A nanobody, a single-domain antibody of 113 residues, sits against a DUF4123 domain-containing protein from Vibrio scophthalmi, the target. The poses and the rankings here all come from computation; no laboratory measurement stands behind any of them.

The target sequence, which may be one domain of the protein: MKNDPAYLLVLDALRVPEAKQICGQESIEYSLLYSNTDWAAQLANSPICIKLSLHDAVHLKWVTEKVWASSGVIFEYENQVERERALGILPRNITIMGEDDRMLFLRFYSPKTLIDLAEHAEQDPIDYLLGHATTIHISPLYWDSCGFERINKTASNRFVEQCLFPTSLIEALMQ

The starting binder sequence: DVQLVESGGGLVQPGGSLRLSCAASESITDSDVMAWYRQGPGEQRELVAVILGGDIIHYADSVKGRFTISRDNAKNMVYLLMSNLRPEDTAVYYCNRIYRGPWGQGTQVTVSS

In silico complex, binder last:
Amino acid sequence: MKNDPAYLLVLDALRVPEAKQICGQESIEYSLLYSNTDWAAQLANSPICIKLSLHDAVHLKWVTEKVWASSGVIFEYENQVERERALGILPRNITIMGEDDRMLFLRFYSPKTLIDLAEHAEQDPIDYLLGHATTIHISPLYWDSCGFERINKTASNRFVEQCLFPTSLIEALMQ
Amino acid sequence: DVQLVESGGGLVQPGGSLRLSCAASESITDSDVMAWYRQGPGEQRELVAVILGGDIIHYADSVKGRFTISRDNAKNMVYLLMSNLRPEDTAVYYCNRIYRGPWGQGTQVTVSS
């Protein structure tokens, strides 16, 4: 159980406003991505980070319903310890810094963003955004239509503490 | 990666039944999410049924009441029992372990009189 993979569903709760209510009704633990960050004034608009069991009702919705599927991605961790460690650093993904000093607000919980990363990013940006995660998954609903399932960490146990994103990648992500 | 091999397809008349089997190369546990998909001629692959650990099951509307997904973890098997088959059920059926492994070759089901 402690050595099983652990999951976070990072979900745009504005697009699926019922998500928080379902979590409350099902006793599913979640936190607000913007809590204790520079974006705390926008807490009402915050994405949520759901500590996901694959048995949860919200997991079923994310696998089977289009709006849920397009509104979030699942971060996979080696175990619960790594997931807890990751919650402390995940907010760094909200804004990324380019080599050209541009700061980009990144919807890293969007499937489109992951597809763009898979097409354009090199090792450091990928591993920076994964943090402690081994993998980020998009919903199975989009695997066939997108030709894309997941981004894996580029090397086992790699952790990138700081990353300046190449200009070409920033431009791809801004489109 | 877990390899999955589908079998049990064939030609069947409308109203008939088939049981599809999916053999996994590694142990399947209740923590695994297993699904059946199908792909008809010229169509995208669509979800047919999914079983999450703890007996949480979802069916596509088009098959609800006619198909039953199940698993036997002791045998590393996942099943799709298909009843009251219709011509529109004709497709290649794929088993998938969500988050793990590639797609298999699938098994053809043809429903025709």

Residues are numbered straight along each chain, not by an antibody scheme. In the starting model, the binder's third loop (CDR3) does much of the work. Its Tyr99 lies against the target's Leu54, His59, Trp62 and His137 and hydrogen-bonds to His59. Its Arg100 forms a salt bridge with the target's Glu76, and its Ile98 rests on Pro140 and Trp143. From the first two loops, Val33 meets Leu54, Leu52 covers His55, His59 and Leu60, the backbone of Gly53 hydrogen-bonds to His55, and His58 touches Leu60 and Thr64. The framework adds an edge: Gln44 against Ser145, Arg45 at Asp144, and Trp103 against Trp143 with a hydrogen bond to Glu149. This design is the first baseline, and each trial is judged against the baseline of its moment.

Is the variant with glutamate in place of Asn96 worse at binding than the baseline? Yes, it is predicted to be worse, and the baseline stays. Asn96 sits in CDR3 and only grazes the target's Trp143. With glutamate, the model does not settle on a reliable pose, so no new contacts can be read. One tentative inference is charge: the new side chain is negative, and the target's Glu149 is also in this neighborhood.

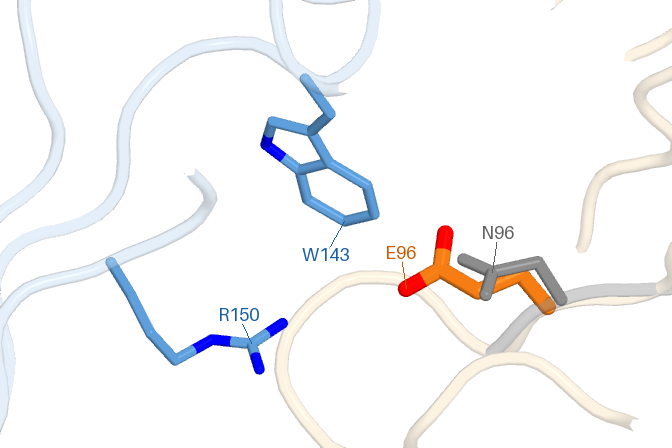
Glutamate in place of Asn96, drawn with target residues Trp143 and Arg150; the old side chain is gray, the new one orange and the target's residues blue. In every panel, a dashed line is a polar contact in that particular model; some don't hold up in repeat predictions, and the text doesn't count them.

If lysine in place of Tyr99 were adopted, would it be worth keeping for binding purposes? No, binding is predicted to decline sharply, and the baseline stands. Tyr99, in CDR3, touches four target residues, Leu54, His59, Trp62 and His137, and hydrogen-bonds to His59. No trustworthy arrangement emerges for the lysine. The likely reason is that lysine has no aromatic ring to lay against this largely aromatic and greasy surface.

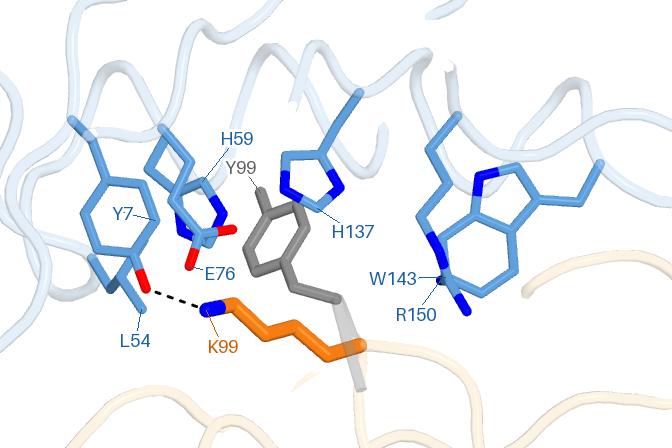
Lysine in place of Tyr99, with target residues Tyr7, Leu54, His59, Glu76, His137, Trp143 and Arg150.

Were the binder to carry valine in place of Ile98, how would it fare against the target relative to the baseline? Likely worse, by the prediction, so it is not carried forward. Ile98 is the CDR3 residue resting on the target's Pro140 and Trp143. The valine model is too uncertain to show what replaces those contacts. Valine is also hydrophobic but smaller, so it probably covers less of this patch.

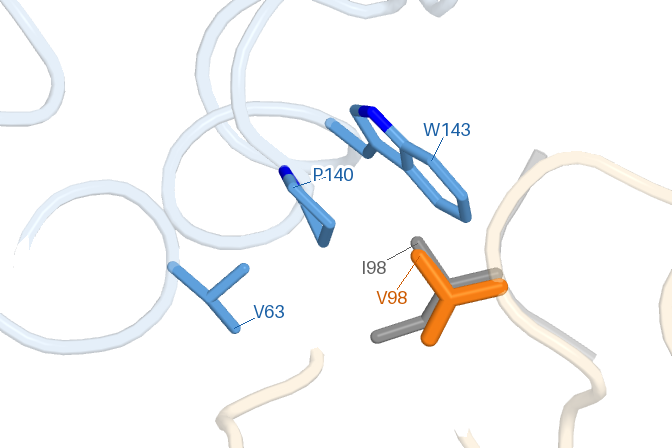
Valine in place of Ile98, with target residues Val63, Pro140 and Trp143.

Weaker or stronger: the binder with serine in place of Val33? Weaker, according to the prediction, and the baseline is unchanged. Val33 belongs to CDR1 and presses on the target's Leu54, one hydrophobic side chain against another. The serine variant gives no pose firm enough to interpret. Serine is small and polar, which plausibly makes it a poor partner for leucine.

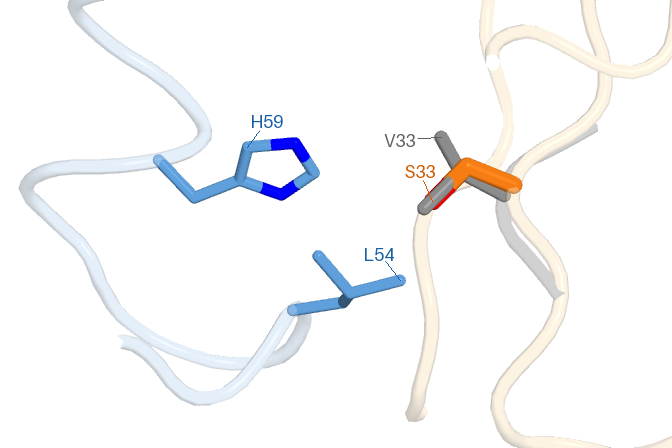
Serine in place of Val33, with target residues Leu54 and His59.

Is the variant with methionine in place of Arg100 worse at binding than the baseline? Yes, far worse in the prediction, and the substitution is dropped. Arg100, in CDR3, pairs its positive charge with the target's negative Glu76. With methionine the modelled complex loses its definition. Methionine carries no charge, so it cannot form that salt bridge, which is the probable cause.

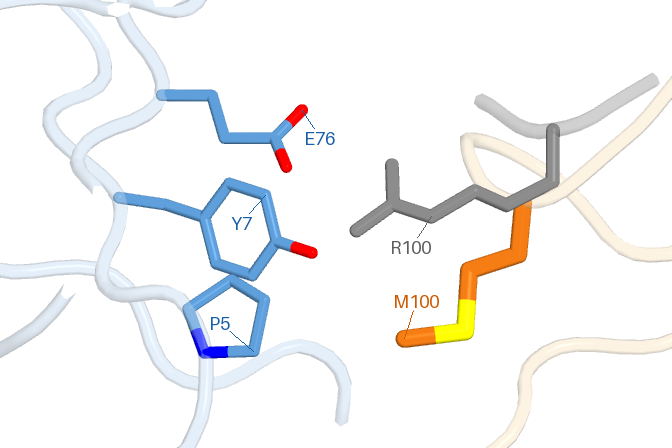
Methionine in place of Arg100, with target residues Pro5, Tyr7 and Glu76.

If methionine in place of Asn96 were adopted, would it be worth keeping for binding purposes? Not especially; predicted binding barely changes, and the baseline stays as it is. This is the CDR3 position where glutamate was tried. Asparagine only brushes the target's Trp143, whereas methionine makes proper contact with it. That is reasonable for a longer, hydrophobic side chain, yet the extra contact brings no visible gain in the ranking.

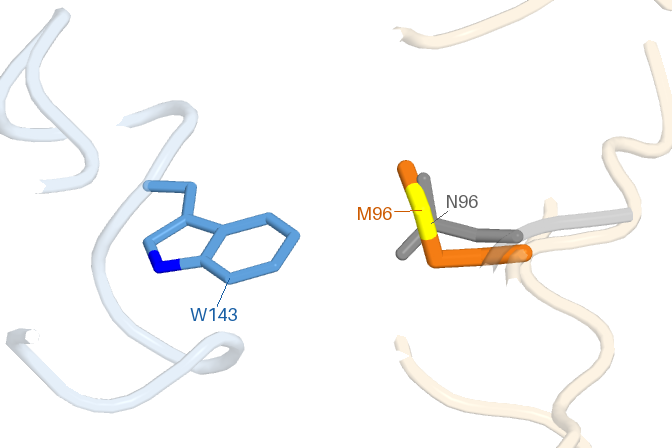
Methionine in place of Asn96, with target residue Trp143.

Were the binder to carry isoleucine in place of Leu52, how would it fare against the target relative to the baseline? Likely far better, by the prediction, and it becomes the new baseline. Residue 52 sits in CDR2. The leucine touches the target's His55, His59 and Leu60; the isoleucine keeps only His55, while the binder's Gln44 picks up Asp144. The two side chains are equal in size and differ in branching, so shape may matter here, but the contacts do not explain so large a gain.

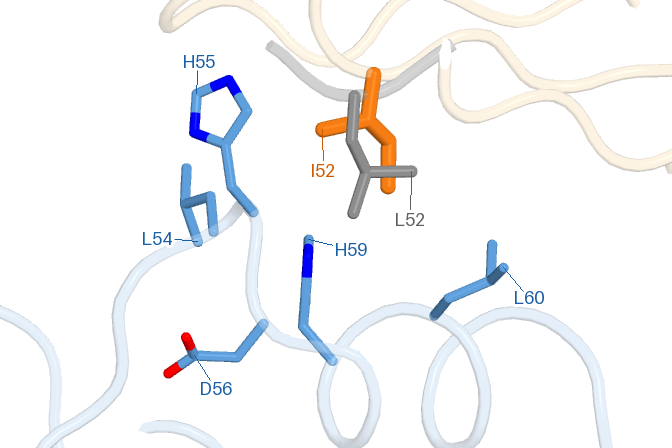
Isoleucine in place of Leu52, with target residues Leu54, His55, Asp56, His59 and Leu60.

Weaker or stronger: the binder with isoleucine in place of Val33? Weaker, and by a wide margin in the prediction; the baseline, now with Ile52, is kept. In CDR1, Val33 lies on the target's Leu54. The isoleucine touches His59 instead, and Gln44 loses its contact with Asp144. Isoleucine is as greasy as valine but larger, so the space here is probably tight as well as hydrophobic.

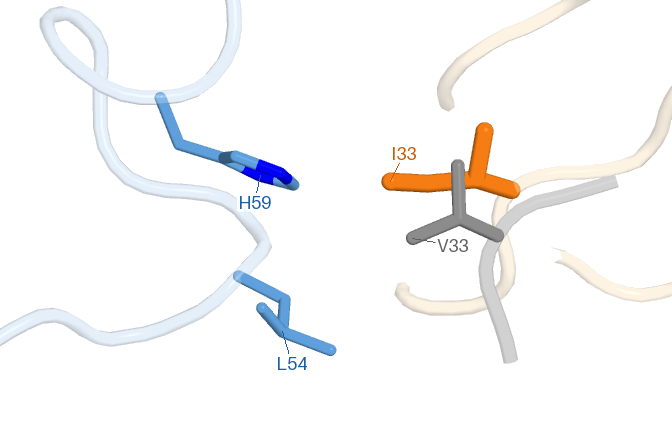
Isoleucine in place of Val33, with target residues Leu54 and His59.

Is the variant with serine in place of Arg100 worse at binding than the baseline? Yes, much worse as predicted, so the arginine remains. In the current baseline, Arg100 both pairs with the target's Glu76 and hydrogen-bonds to Tyr7. Serine loses both and merely grazes Arg150. Elsewhere the binder's Leu47 gains Thr64, while Ile98 loses Trp143. A short, uncharged side chain cannot replace the salt bridge, which likely accounts for much of the drop.

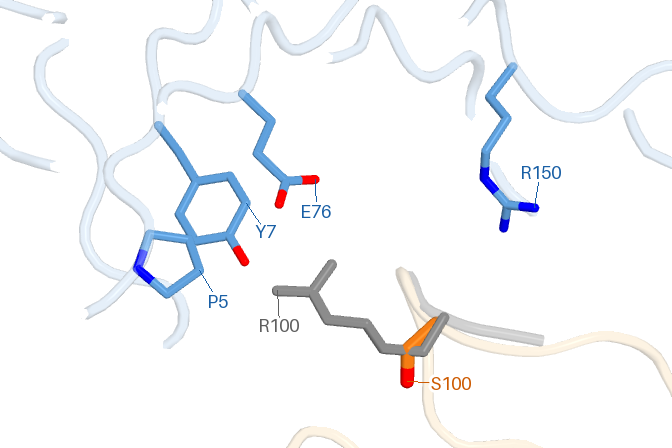
Serine in place of Arg100, with target residues Pro5, Tyr7, Glu76 and Arg150.

If arginine in place of Tyr99 were adopted, would it be worth keeping for binding purposes? No, binding is expected to fall steeply, and the baseline holds. Tyr99 now touches the target's Ile74 as well as Leu54, His59, Trp62 and His137, and keeps its hydrogen bond to His59. The arginine variant yields no dependable placement. Like lysine, arginine is long, charged and without an aromatic ring, so the same inference applies.

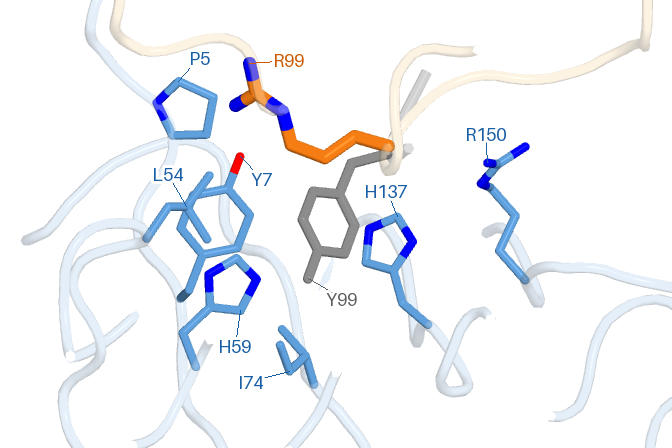
Arginine in place of Tyr99, laid onto the earlier design's pose, with target residues Pro5, Tyr7, Leu54, His59, Ile74, His137 and Arg150.

Were the binder to carry proline in place of Gly53, how would it fare against the target relative to the baseline? Likely better, by the prediction, and the substitution is carried forward. Gly53, in CDR2, has no side chain and makes only slight contact with the target's His55. Proline lies against both Leu54 and His55. Nearby, Ile52 gains Leu60 and Ile56 gives up His55. The added hydrophobic surface is a plausible source of the gain.

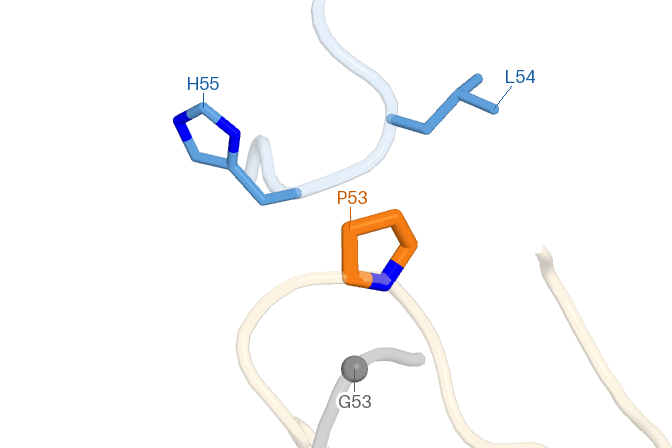
Proline in place of Gly53, with target residues Leu54 and His55.

Weaker or stronger: the binder with asparagine in place of Arg100? Weaker, the prediction says, and the baseline with Ile52 and Pro53 stays. The arginine's salt bridge with the target's Glu76 and its hydrogen bond to Tyr7 both disappear; asparagine just skims Arg150. Asparagine is polar but neutral, which suggests that polarity alone does not make up for the missing positive charge.

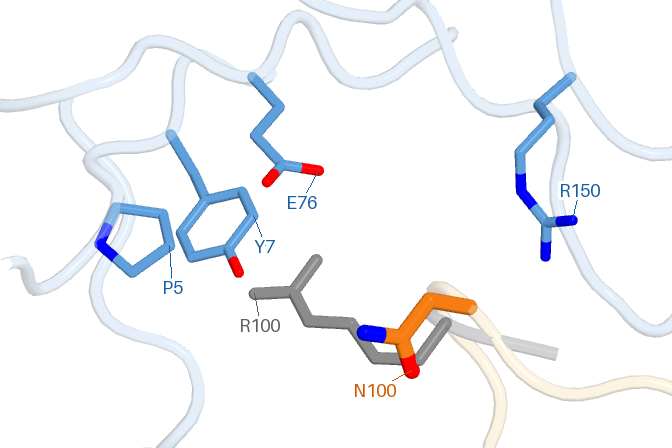
Asparagine in place of Arg100, with target residues Pro5, Tyr7, Glu76 and Arg150.

Is the variant with arginine in place of Asn96 and leucine in place of Ile98 worse at binding than the baseline? No, it is predicted to be better, and both substitutions enter the baseline. In CDR3, Arg96 keeps the contact with the target's Trp143 and adds a salt bridge with Glu149, though it also sits near the like-charged Arg150. Leu98 keeps Pro140 and Trp143 and reaches Val63. Against this, Tyr99 loses Leu54 and Arg100 loses its hydrogen bond to Tyr7. The new charge pair and the wider hydrophobic contact may both help, but the trial cannot divide the credit.

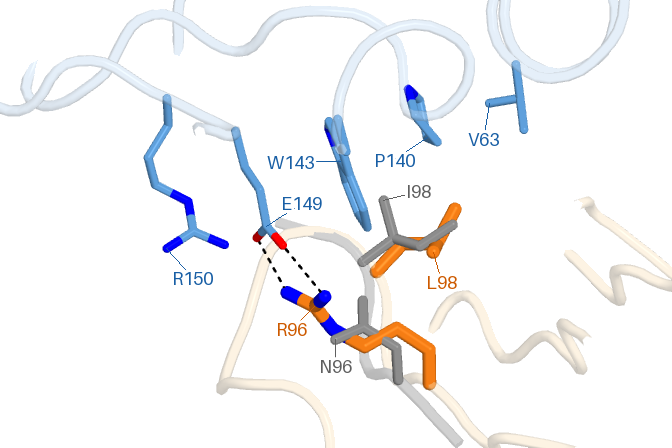
Arginine in place of Asn96 and leucine in place of Ile98, with target residues Val63, Pro140, Trp143, Glu149 and Arg150.

If tyrosine in place of Arg96 and methionine in place of Leu98 were adopted together, would they be worth keeping for binding purposes? No, binding is predicted to decline, and the baseline keeps Arg96 and Leu98. Tyr96 still touches the target's Trp143 and exchanges the salt bridge for hydrogen bonds to Glu149 and Arg150. Met98 keeps Val63 and Pro140 but loses Trp143. Arg100 regains Tyr7 and Trp103 touches Glu149, while Arg45 loses a salt bridge with Asp144. Lost charge pairing is a possible reason, but the two substitutions cannot be separated.

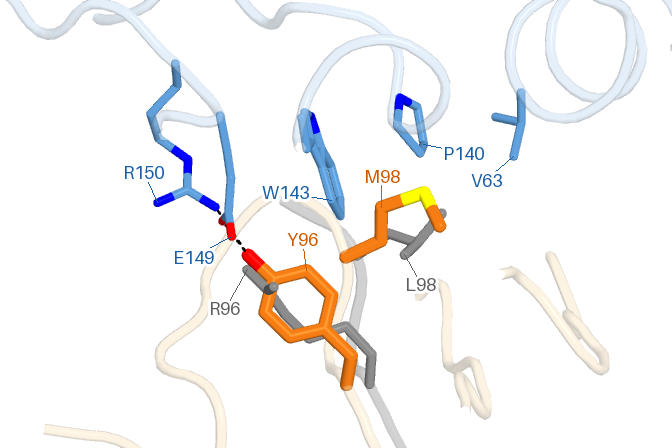
Tyrosine in place of Arg96 and methionine in place of Leu98, with target residues Val63, Pro140, Trp143, Glu149 and Arg150.

Were the binder to carry asparagine in place of His58 and methionine in place of Leu98, how would it fare against the target relative to the baseline? Likely worse, by the prediction, so neither is kept. His58, in CDR2, touches the target's Leu60 and Thr64, and asparagine touches the same two. Met98 again keeps Val63 and Pro140 without Trp143. That lost hydrophobic contact may contribute, but an effect of Asn58 that the contacts do not show cannot be excluded.

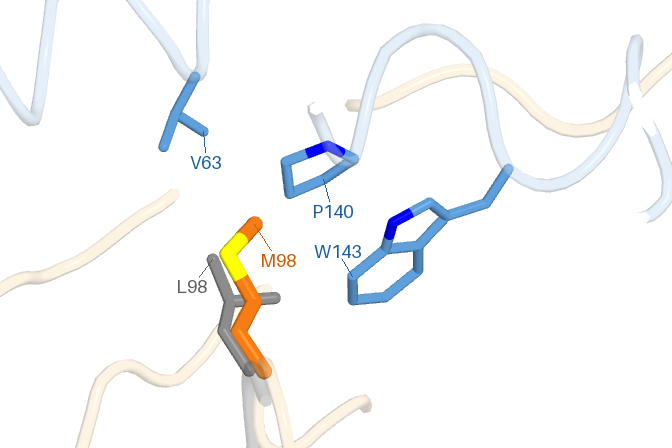
Methionine in place of Leu98, with target residues Val63, Pro140 and Trp143.

Weaker or stronger: the binder with valine in place of Pro53 and glutamine in place of Ile56? Weaker, and heavily so in the prediction; the baseline is untouched. Both positions are in CDR2. Val53 keeps the target's His55 but loses Leu54. Ile56 only skirts His55 and Leu60, whereas the Gln56 side chain hydrogen-bonds to the backbone of His55. Tyr99 gains Leu54, Pro140 and Trp143, while Trp103 loses Trp143. The contacts do not clearly explain so large a drop, nor which substitution causes it.

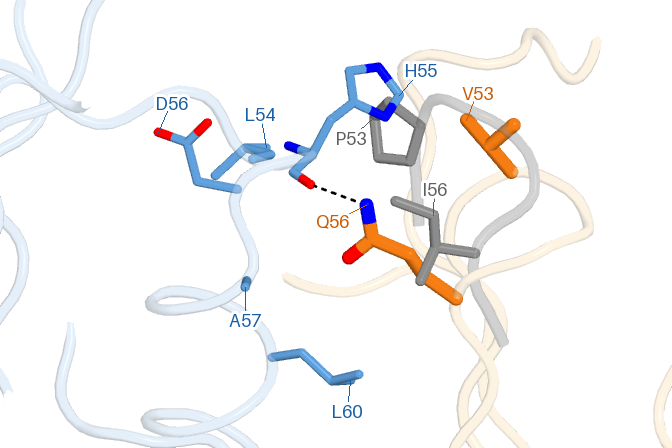
Valine in place of Pro53 and glutamine in place of Ile56, with target residues Leu54, His55, Asp56, Ala57 and Leu60.

Is the variant with proline in place of Leu98 worse at binding than the baseline? Yes, far worse as modelled, and leucine stays. In CDR3, Leu98 spans the target's Val63, Pro140 and Trp143. Proline retains only Trp143, though its backbone gains a hydrogen bond to Arg150. Tyr99 gains Leu54 and His58 loses Leu60. Proline's smaller, rigid side chain probably covers too little of the hydrophobic patch.

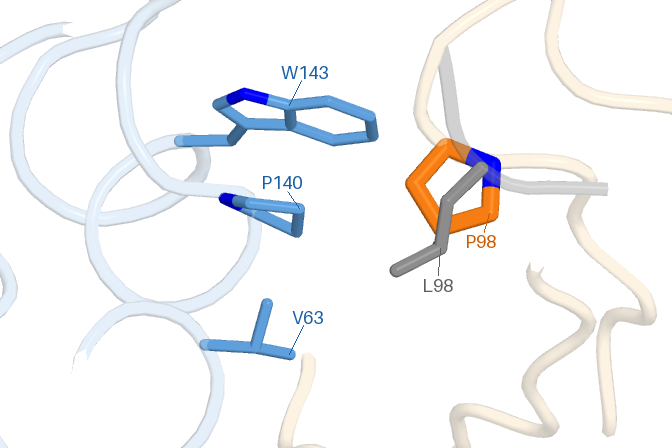
Proline in place of Leu98, with target residues Val63, Pro140 and Trp143.

If glutamine in place of Tyr99 were adopted, would it be worth keeping for binding purposes? No, binding is predicted to drop by a large amount, and the baseline remains. Here Tyr99 touches the target's His59, Trp62 and His137 and hydrogen-bonds to His59. The glutamine model leaves the interface unresolved. Glutamine is polar and uncharged, so charge alone cannot be what spoils this position; the missing aromatic ring is the more consistent inference.

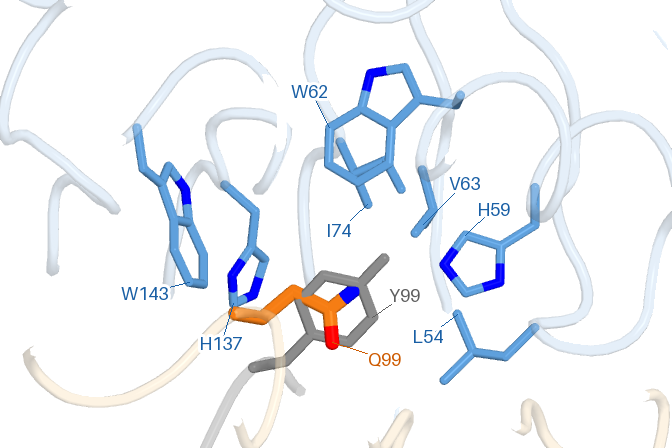
Glutamine in place of Tyr99, with target residues Leu54, His59, Trp62, Val63, Ile74, His137 and Trp143.

The best design overall is therefore the baseline with Ile52, Pro53, Arg96 and Leu98, predicted to bind far better than the starting design.

The final binder sequence: DVQLVESGGGLVQPGGSLRLSCAASESITDSDVMAWYRQGPGEQRELVAVIIPGDIIHYADSVKGRFTISRDNAKNMVYLLMSNLRPEDTAVYYCRRLYRGPWGQGTQVTVSS

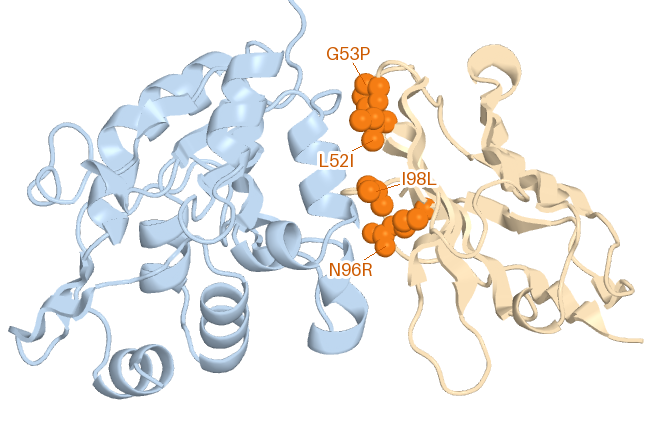
The whole final complex, with the target pale blue, the binder pale orange and the side chains that differ from the start shown as orange spheres.

What, then, does this target want from a binder? The predictions favor an aromatic residue at 99, where tyrosine meets the target's His59, Trp62 and His137; lysine, arginine and glutamine all fare far worse. They favor arginine at 100, facing Glu76, since methionine, serine and asparagine all lose ground.

Position 98 calls for a hydrophobic side chain broad enough to cover Val63, Pro140 and Trp143. Leucine serves in the best design, while valine and proline fall short; methionine does so too, though only in company with other substitutions. At 33, valine suits Leu54 better than the smaller, polar serine or the larger isoleucine.

In CDR2, isoleucine is strongly preferred to leucine at 52, for reasons the contacts leave open. Proline improves on glycine at 53, beside Leu54 and His55; the valine result there is tangled with the change at 56. At 96, a negative charge is best avoided and methionine adds nothing, while arginine, able to pair with Glu149, looks promising but was tried only alongside Leu98. His58 is best left alone for now, as its one replacement was never tested by itself.

A broader caution is that more contacts do not always mean a better prediction: one substitution that lost contacts ranked far higher, and one that gained a contact changed almost nothing.